# A nanobody interface on an alpha-glucosidase C-terminal domain

A tyrosine on one strand of the target, an alpha-glucosidase C-terminal domain-containing protein from Jeotgalibaca porci, meets all three complementarity-determining regions (CDRs) of the starting nanobody. Around it lie further aromatic residues, a helix bearing an arginine, and a largely acidic loop. Every structure and outcome described here is computed, and none is measured.

Target sequence: NVEKEIADGKIFPYYQKLIQLRKEMPLISDGSYKGILLDDKEVYAYVREKDGQRLLVLNHFYGTDYTLTLPEEYVDEAAEVVIGNYETACLQKEMTLRPYETVAFLLK

Starting nanobody: EVQLVESGGGLVQAGESLRLSCAASGSLKFVKSVGWYRQPPGKQREGVAAIGPTGQKLYAESVKGRFAISKANAKNTVYLQMNSLRPEDTAVYYCKVQSVPDVYWGQGTQVTVSS

Predicted starting complex, target first:
Amino acid sequence: NVEKEIADGKIFPYYQKLIQLRKEMPLISDGSYKGILLDDKEVYAYVREKDGQRLLVLNHFYGTDYTLTLPEEYVDEAAEVVIGNYETACLQKEMTLRPYETVAFLLK
Amino acid sequence: EVQLVESGGGLVQAGESLRLSCAASGSLKFVKSVGWYRQPPGKQREGVAAIGPTGQKLYAESVKGRFAISKANAKNTVYLQMNSLRPEDTAVYYCKVQSVPDVYWGQGTQVTVSS
């Protein structure tokens, strides 16, 4: 269907890049898992940690803009985007995730 | 209407194993992730293990090497194999399925590990 085709165009190249990064980054391949935003219906989110580094991952599964409020401990406007399926992204308290946006931030 | 039913909990001694199952009643469409979460006595619910959209299995540090998550898509069932159980694993365990359009949680199954 059209929604699946749009999702595949935004998400599949991201997953290909993520699989390659797993081969190169122990944080992605072997980091711990902590789920966050567990009751959010549109976003699958979690934090990975290894060797003092933390990665925050946000996966948006819907085809519209969605605004969420991040827990304060994860707000980091200087966080670096490690991988994302849109050109730019910023980790702020009130975030709007774009259709099918998937992004990973390296926290300080 | 979809319901998730956990089973396999119980009272065991430290060092023993349990296998939790989570079966979905009804039709699940567009499943994006599945996982197990637990609520220890007096604490907030925390993630134990998850399988995400790419099939990657993720584990909390406290259970790595002891627990294994799996799923059987043909049976709409998610499993958690829990080996080398410790008293600190005592909690109500919940399965979660995140799909489009909804997130589903099971009602929970009690796991109690005595020393």

The tyrosine is target Y44, contacted by binder S33, P53 and Q98. CDR2 extends toward target Y15, R22 and Y33, while CDR3 lies along the target loops spanning L38 to E42 and F61 to Y62. Each trial modifies the current lead, initially the starting design, and is ranked against it.

## The helix and the acidic loop

Trial 1 combines T54S in CDR2 with P101R in CDR3 and ranks higher. Serine preserves threonine's packing against target Y15 and its hydrogen bond to R22. Arginine replaces proline's backbone hydrogen bond to target Y62 with packing against that residue, and adds a salt bridge to E42. The charge pair is a plausible source of the gain, although the two substitutions are not separated here. Both are carried forward.

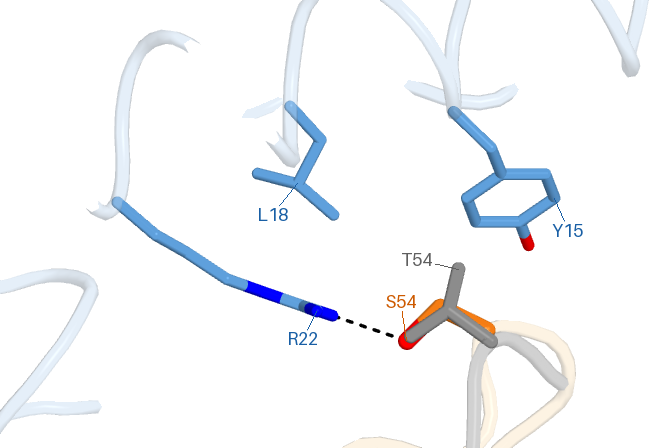
T54S beside target Y15, L18 and R22, with the old side chain in gray, the new one in orange and target residues in blue. Each close-up shows one of several predicted models, with close polar atoms joined by dashes; some don't hold up in repeat predictions, and the text doesn't count them.

Trial 2, Q98Y with V100P in CDR3, ranks lower. Glutamine hydrogen-bonds to the target backbone at D40 and V43, whereas tyrosine keeps only the V43 bond and rests against V43, Y44 and F61. Proline all but loses valine's contact with target Y62. Farther away, the backbone pairing of binder Y59 with target Y33 disappears, as does the salt bridge from binder K64 to target D30, suggesting that the nanobody shifts.

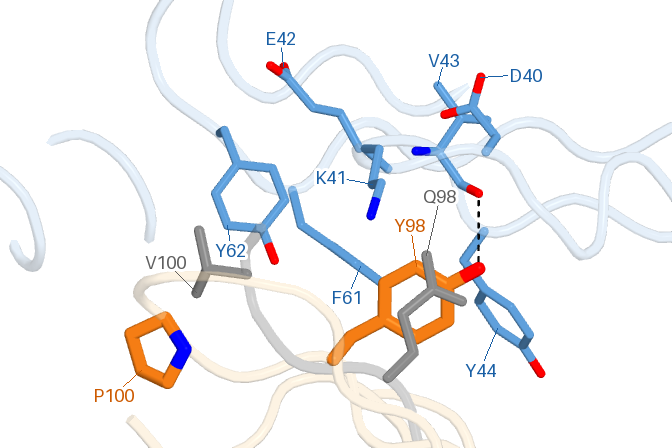
Q98Y and V100P with target D40, V43, Y44, F61 and Y62.

With S54E in CDR2 and V103Y in CDR3, trial 3 also ranks lower. Glutamate reaches target L18 and Y46 but gives up serine's hydrogen bond to R22. Tyrosine extends valine's packing on target K41 to D39 and D40, and hydrogen-bonds to D39. The added contacts bring no net benefit, and either substitution could be responsible.

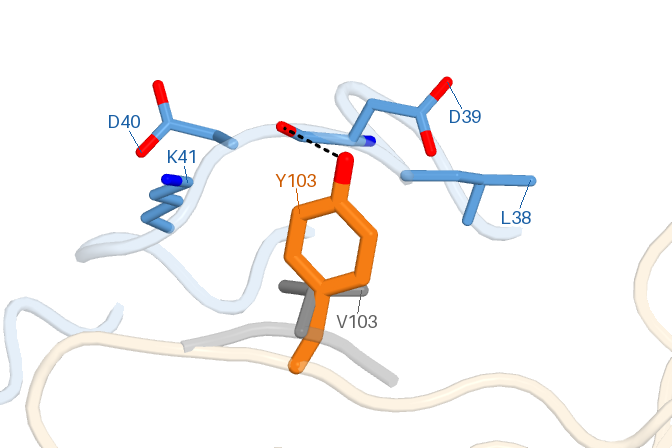
V103Y beside target L38, D39, D40 and K41.

## The aromatic patch and its neighbouring loop

Trial 4 makes the single CDR1 substitution K32E and ranks far lower. Lysine lies against target F61, but the glutamate variant cannot be placed reliably on the target. A shorter, negative side chain may cover the ring less well and be unwelcome near the acidic loop.

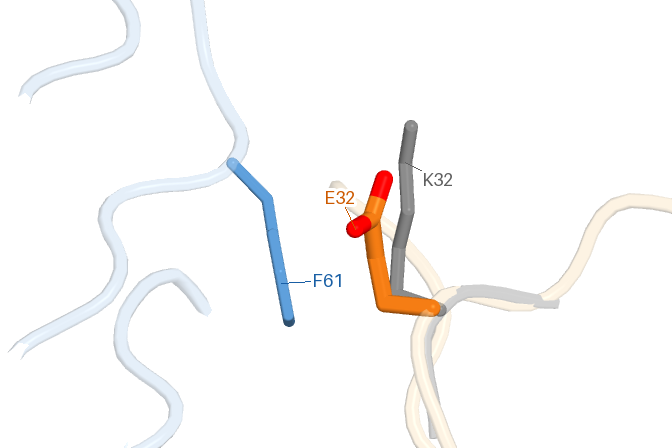
K32E near target F61, with the variant laid onto the earlier design's pose.

Pairing S33N in CDR1 with Q98R, trial 5 ranks far lower. Asparagine adds a hydrogen bond to serine's packing on target Y44, and arginine retains glutamine's bonds to the target backbone while adding one at K41. However, binder R101 loses its salt bridge to target E42, and binder V100 and W105 lose contacts with target Y62 and D39, respectively. The local gains appear to come at the expense of surrounding interactions.

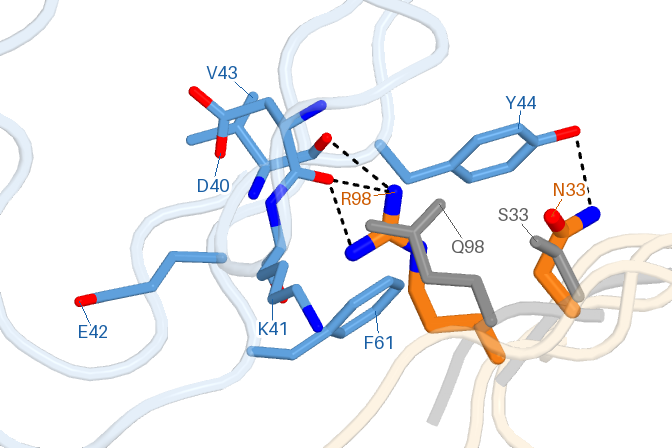
Q98R and S33N with target D40 through Y44 and F61.

Trial 6 introduces P53W in CDR2 and S99D in CDR3, and the design ranks far lower. Proline sits against target Y15, Y44 and F61, while serine only grazes K41 and F61. No dependable pose emerges for the variant, so crowding by tryptophan and repulsion of aspartate by the acidic loop remain conjectures.

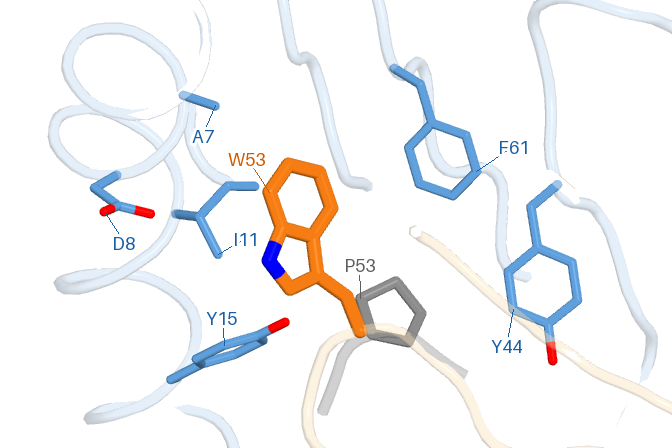
P53W with target I11, Y15, Y44 and F61.

V103A alone ranks far lower in trial 7. Alanine still touches target K41, yet the bonds from binder Q56, R101 and W105 to target R22, E42 and D39, respectively, are lost. Valine's branched side chain may help hold CDR3 in shape, a role that its direct contact would not reveal.

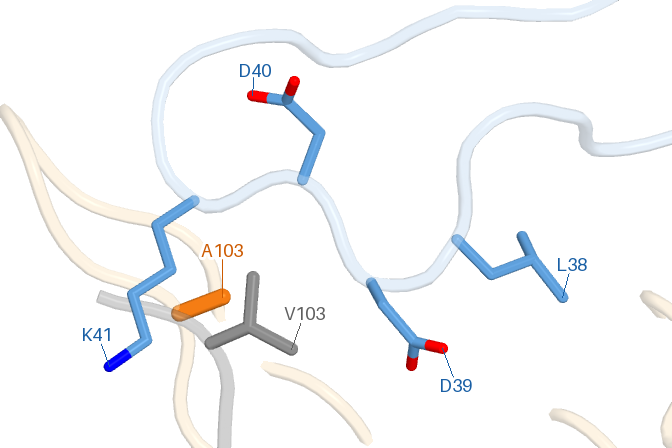
V103A beside the target loop from L38 to K41.

Trial 8, R101L, ranks far lower than the current lead. Leucine could in principle pack against target Y62, as arginine does, but it cannot form the salt bridge to E42, and the variant's placement is uncertain. This isolated change supports the inference that the position needs more than a hydrophobic surface.

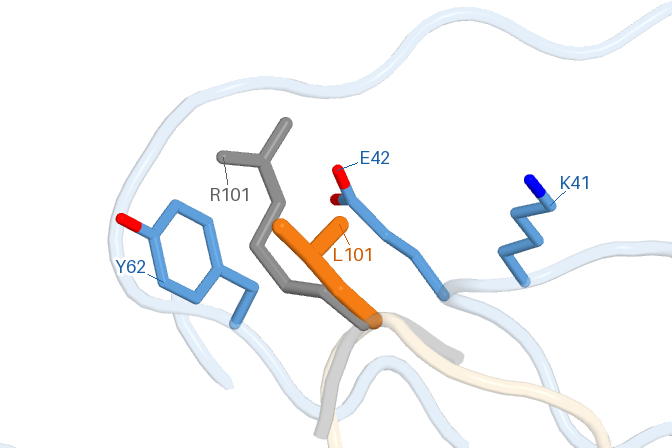
R101L near target K41, E42 and Y62, with the variant laid onto the earlier design's pose.

Taken by itself in trial 9, Q98Y ranks far lower. The variant yields no trustworthy complex from which to read contacts. Together with trials 2 and 5, this suggests that glutamine's compact amide fits the target backbone at D40 and V43 better than bulkier side chains do. Why the penalty is milder alongside V100P is unexplained.

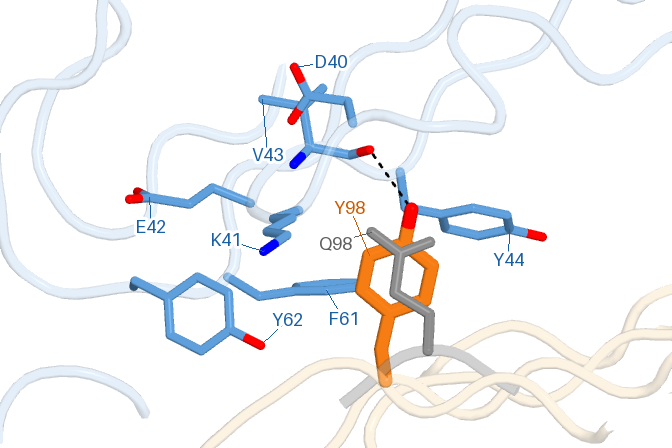
Q98Y with target D40, V43, Y44 and F61.

Trial 10 joins S33K to R101F and ranks far lower, again without a reliable pose. Phenylalanine removes the charge that pairs with target E42, while lysine puts a long side chain where a small serine meets target Y44. The result agrees with trial 8, though either substitution may contribute.

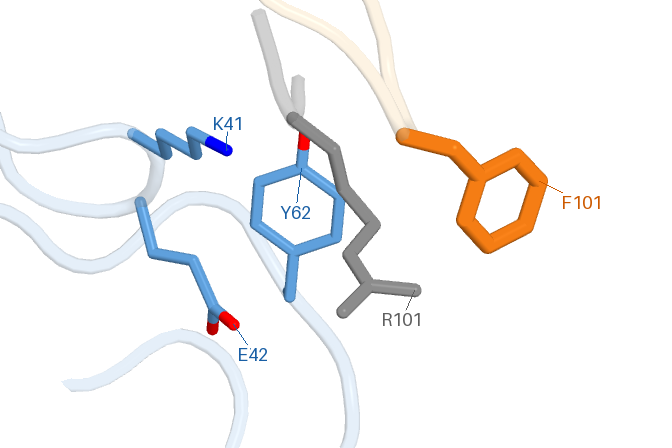
R101F near target K41, E42 and Y62.

In trial 11, V100K ranks higher and enters the current lead. Lysine itself hardly contacts target Y62, against which valine packs. Instead, binder K32 gains packing on that tyrosine, and binder R101 gains a backbone hydrogen bond to it as well as packing on target E42. Binder P53 meanwhile loses contact with target Y15. The benefit may be indirect, with neighbours settling more closely and the added positive charge complementing the acidic loop.

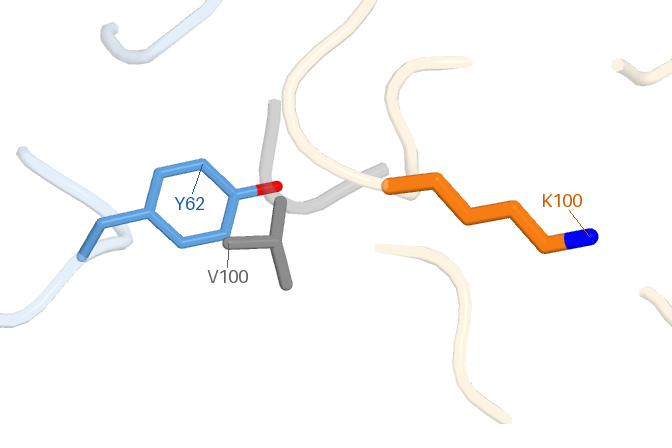
V100K beside target Y62, with the old binder laid onto the new pose.

## The CDR2 face and adjoining contacts

Trial 12 makes two CDR2 substitutions, G52R and Y59F, and ranks far lower. Glycine only brushes target Y44, and binder Y59 pairs with target Y33 through its backbone, a bond that phenylalanine could also make. Lack of room for arginine is therefore the likelier explanation, but the variant has no credible pose to confirm it.

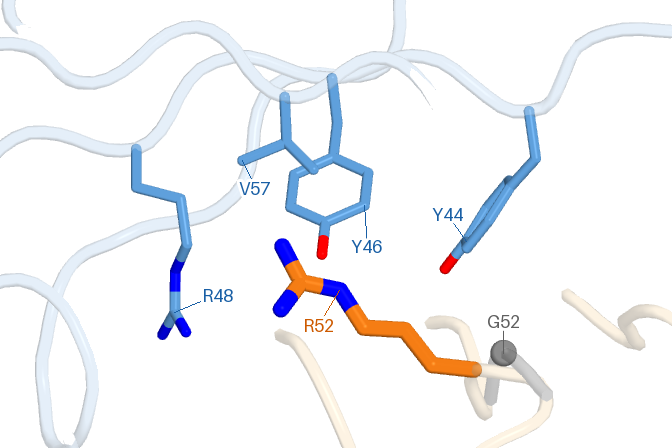
G52R near target Y44, Y46 and R48, with the variant laid onto the earlier design's pose.

S54K together with K96R in CDR3 ranks far lower in trial 13. In the current lead, S54 simply packs against target Y15, and lysine adds contact with Y14 and a hydrogen bond to N59. Arginine keeps K96's bond to the backbone of target L38 and adds packing there. Binder K32 and R101 lose their recently gained packing, and a positive charge near target R22 may also be unfavorable.

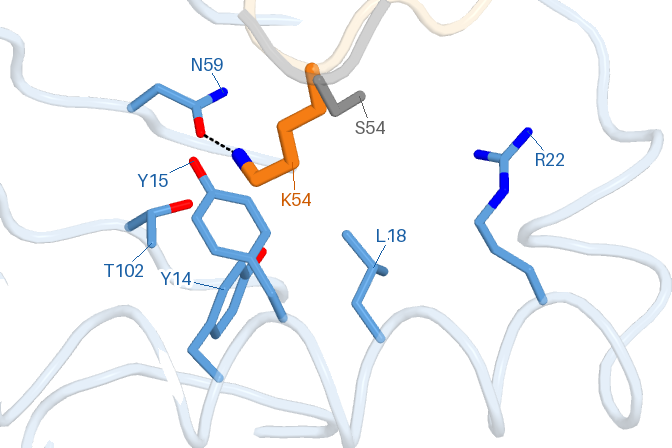
S54K among target Y14, Y15, L18, R22 and N59.

Trial 14, with A50S and L58I in CDR2, ranks lower. Serine retains alanine's packing on target Y33 and Y44 and adds a hydrogen bond to Y44, while isoleucine meets target Y33, Y46 and R48 just as leucine does. The contacts do not explain the decline.

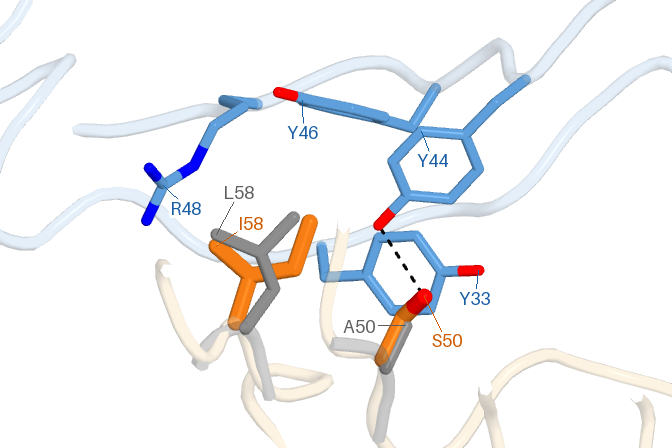
L58I and A50S with target Y33, Y44, Y46 and R48.

When S54A accompanies K96R in trial 15, the design ranks lower. Alanine keeps serine's contact with target Y15, and arginine again adds packing on target L38. The smaller penalty relative to trial 13, which shares K96R, indicates that position 54 tolerates alanine better than lysine. The effect of K96R itself remains unresolved.

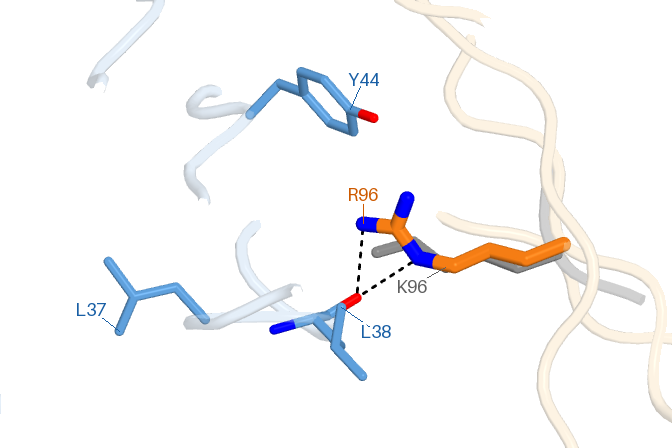
K96R beside target L37, L38 and Y44.

Trial 16 combines K32N with L58N and ranks lower. Binder N32 stays against target F61 and exchanges packing on Y62 for a hydrogen bond. Binder N58 keeps target Y33 but trades packing on Y46 and R48 for hydrogen bonds to Y44 and R48. Short polar groups seem to compensate poorly for lost hydrocarbon contact on these aromatic surfaces.

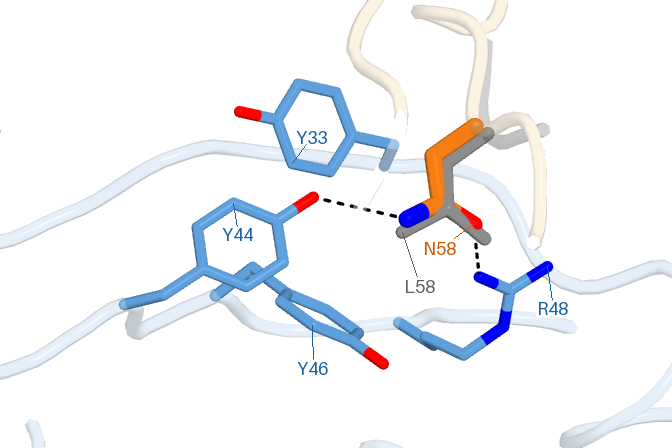
L58N with target Y33, Y44, Y46 and R48.

P53I and S54D, made together in trial 17, rank higher and are both retained. Isoleucine leaves proline's contacts with target Y44 and F61 to pack against Y15 and N59, and its backbone hydrogen-bonds to Y15. Aspartate keeps the contact with target Y15, adds L18 and forms a salt bridge to R22, which the longer glutamate of trial 3 does not make. Binder I51 and Q56 also gain hydrogen bonds to target Y44 and S29, respectively. CDR2 appears to fit the helix better, although the credit cannot be divided between the substitutions.

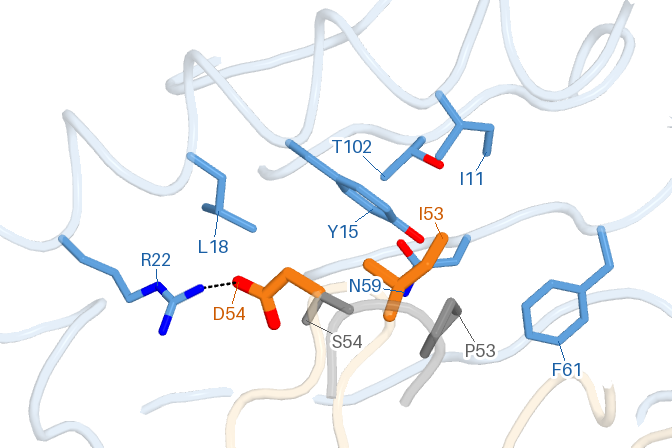
P53I and S54D among target Y15, L18, R22, N59 and F61.

## The assembled interface

The design from trial 17 is the best overall and ranks far higher than the start, with a confidently predicted interface. It carries P53I, T54D (by way of serine), V100K and P101R.

Final nanobody: EVQLVESGGGLVQAGESLRLSCAASGSLKFVKSVGWYRQPPGKQREGVAAIGIDGQKLYAESVKGRFAISKANAKNTVYLQMNSLRPEDTAVYYCKVQSKRDVYWGQGTQVTVSS

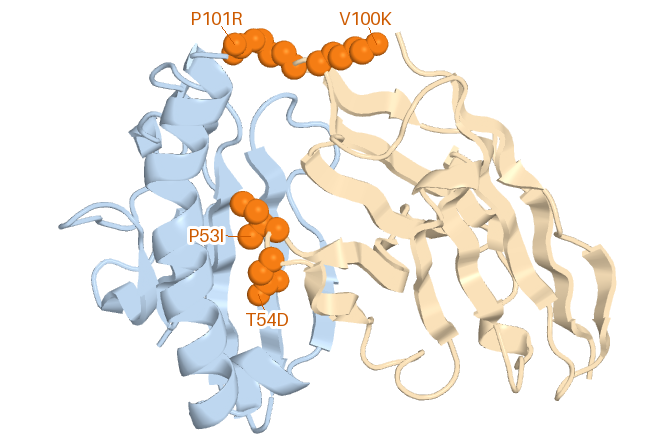
The whole final complex, with the target in pale blue, the binder in pale orange and side chains that differ from the start as orange spheres.

The predictions favor a binder whose charges match each region of the site. Toward the acidic loop, this means arginine at binder position 101, paired with target E42, and lysines at 32 and 100. Toward the helix, they favor isoleucine at 53 together with aspartate at 54, covering target Y15 and pairing with R22.

Elsewhere, the preferred binder keeps Q98 for hydrogen bonds to the target backbone, branched V103 beside the acidic loop, hydrophobic L58 against target Y33 and Y46, and small residues at 33, 50 and 52. The evidence for those small residues and for L58 comes only from paired substitutions. Binder framework residues Y37, K64 and W105 supply further contacts but are not varied.

The changes to avoid, according to the predictions, are an acid at binder position 32, lysine at 54, bulky groups at 98, hydrophobic replacements for R101 and truncation of V103. An additional local contact is a poor guide to predicted binding unless the interactions around it survive.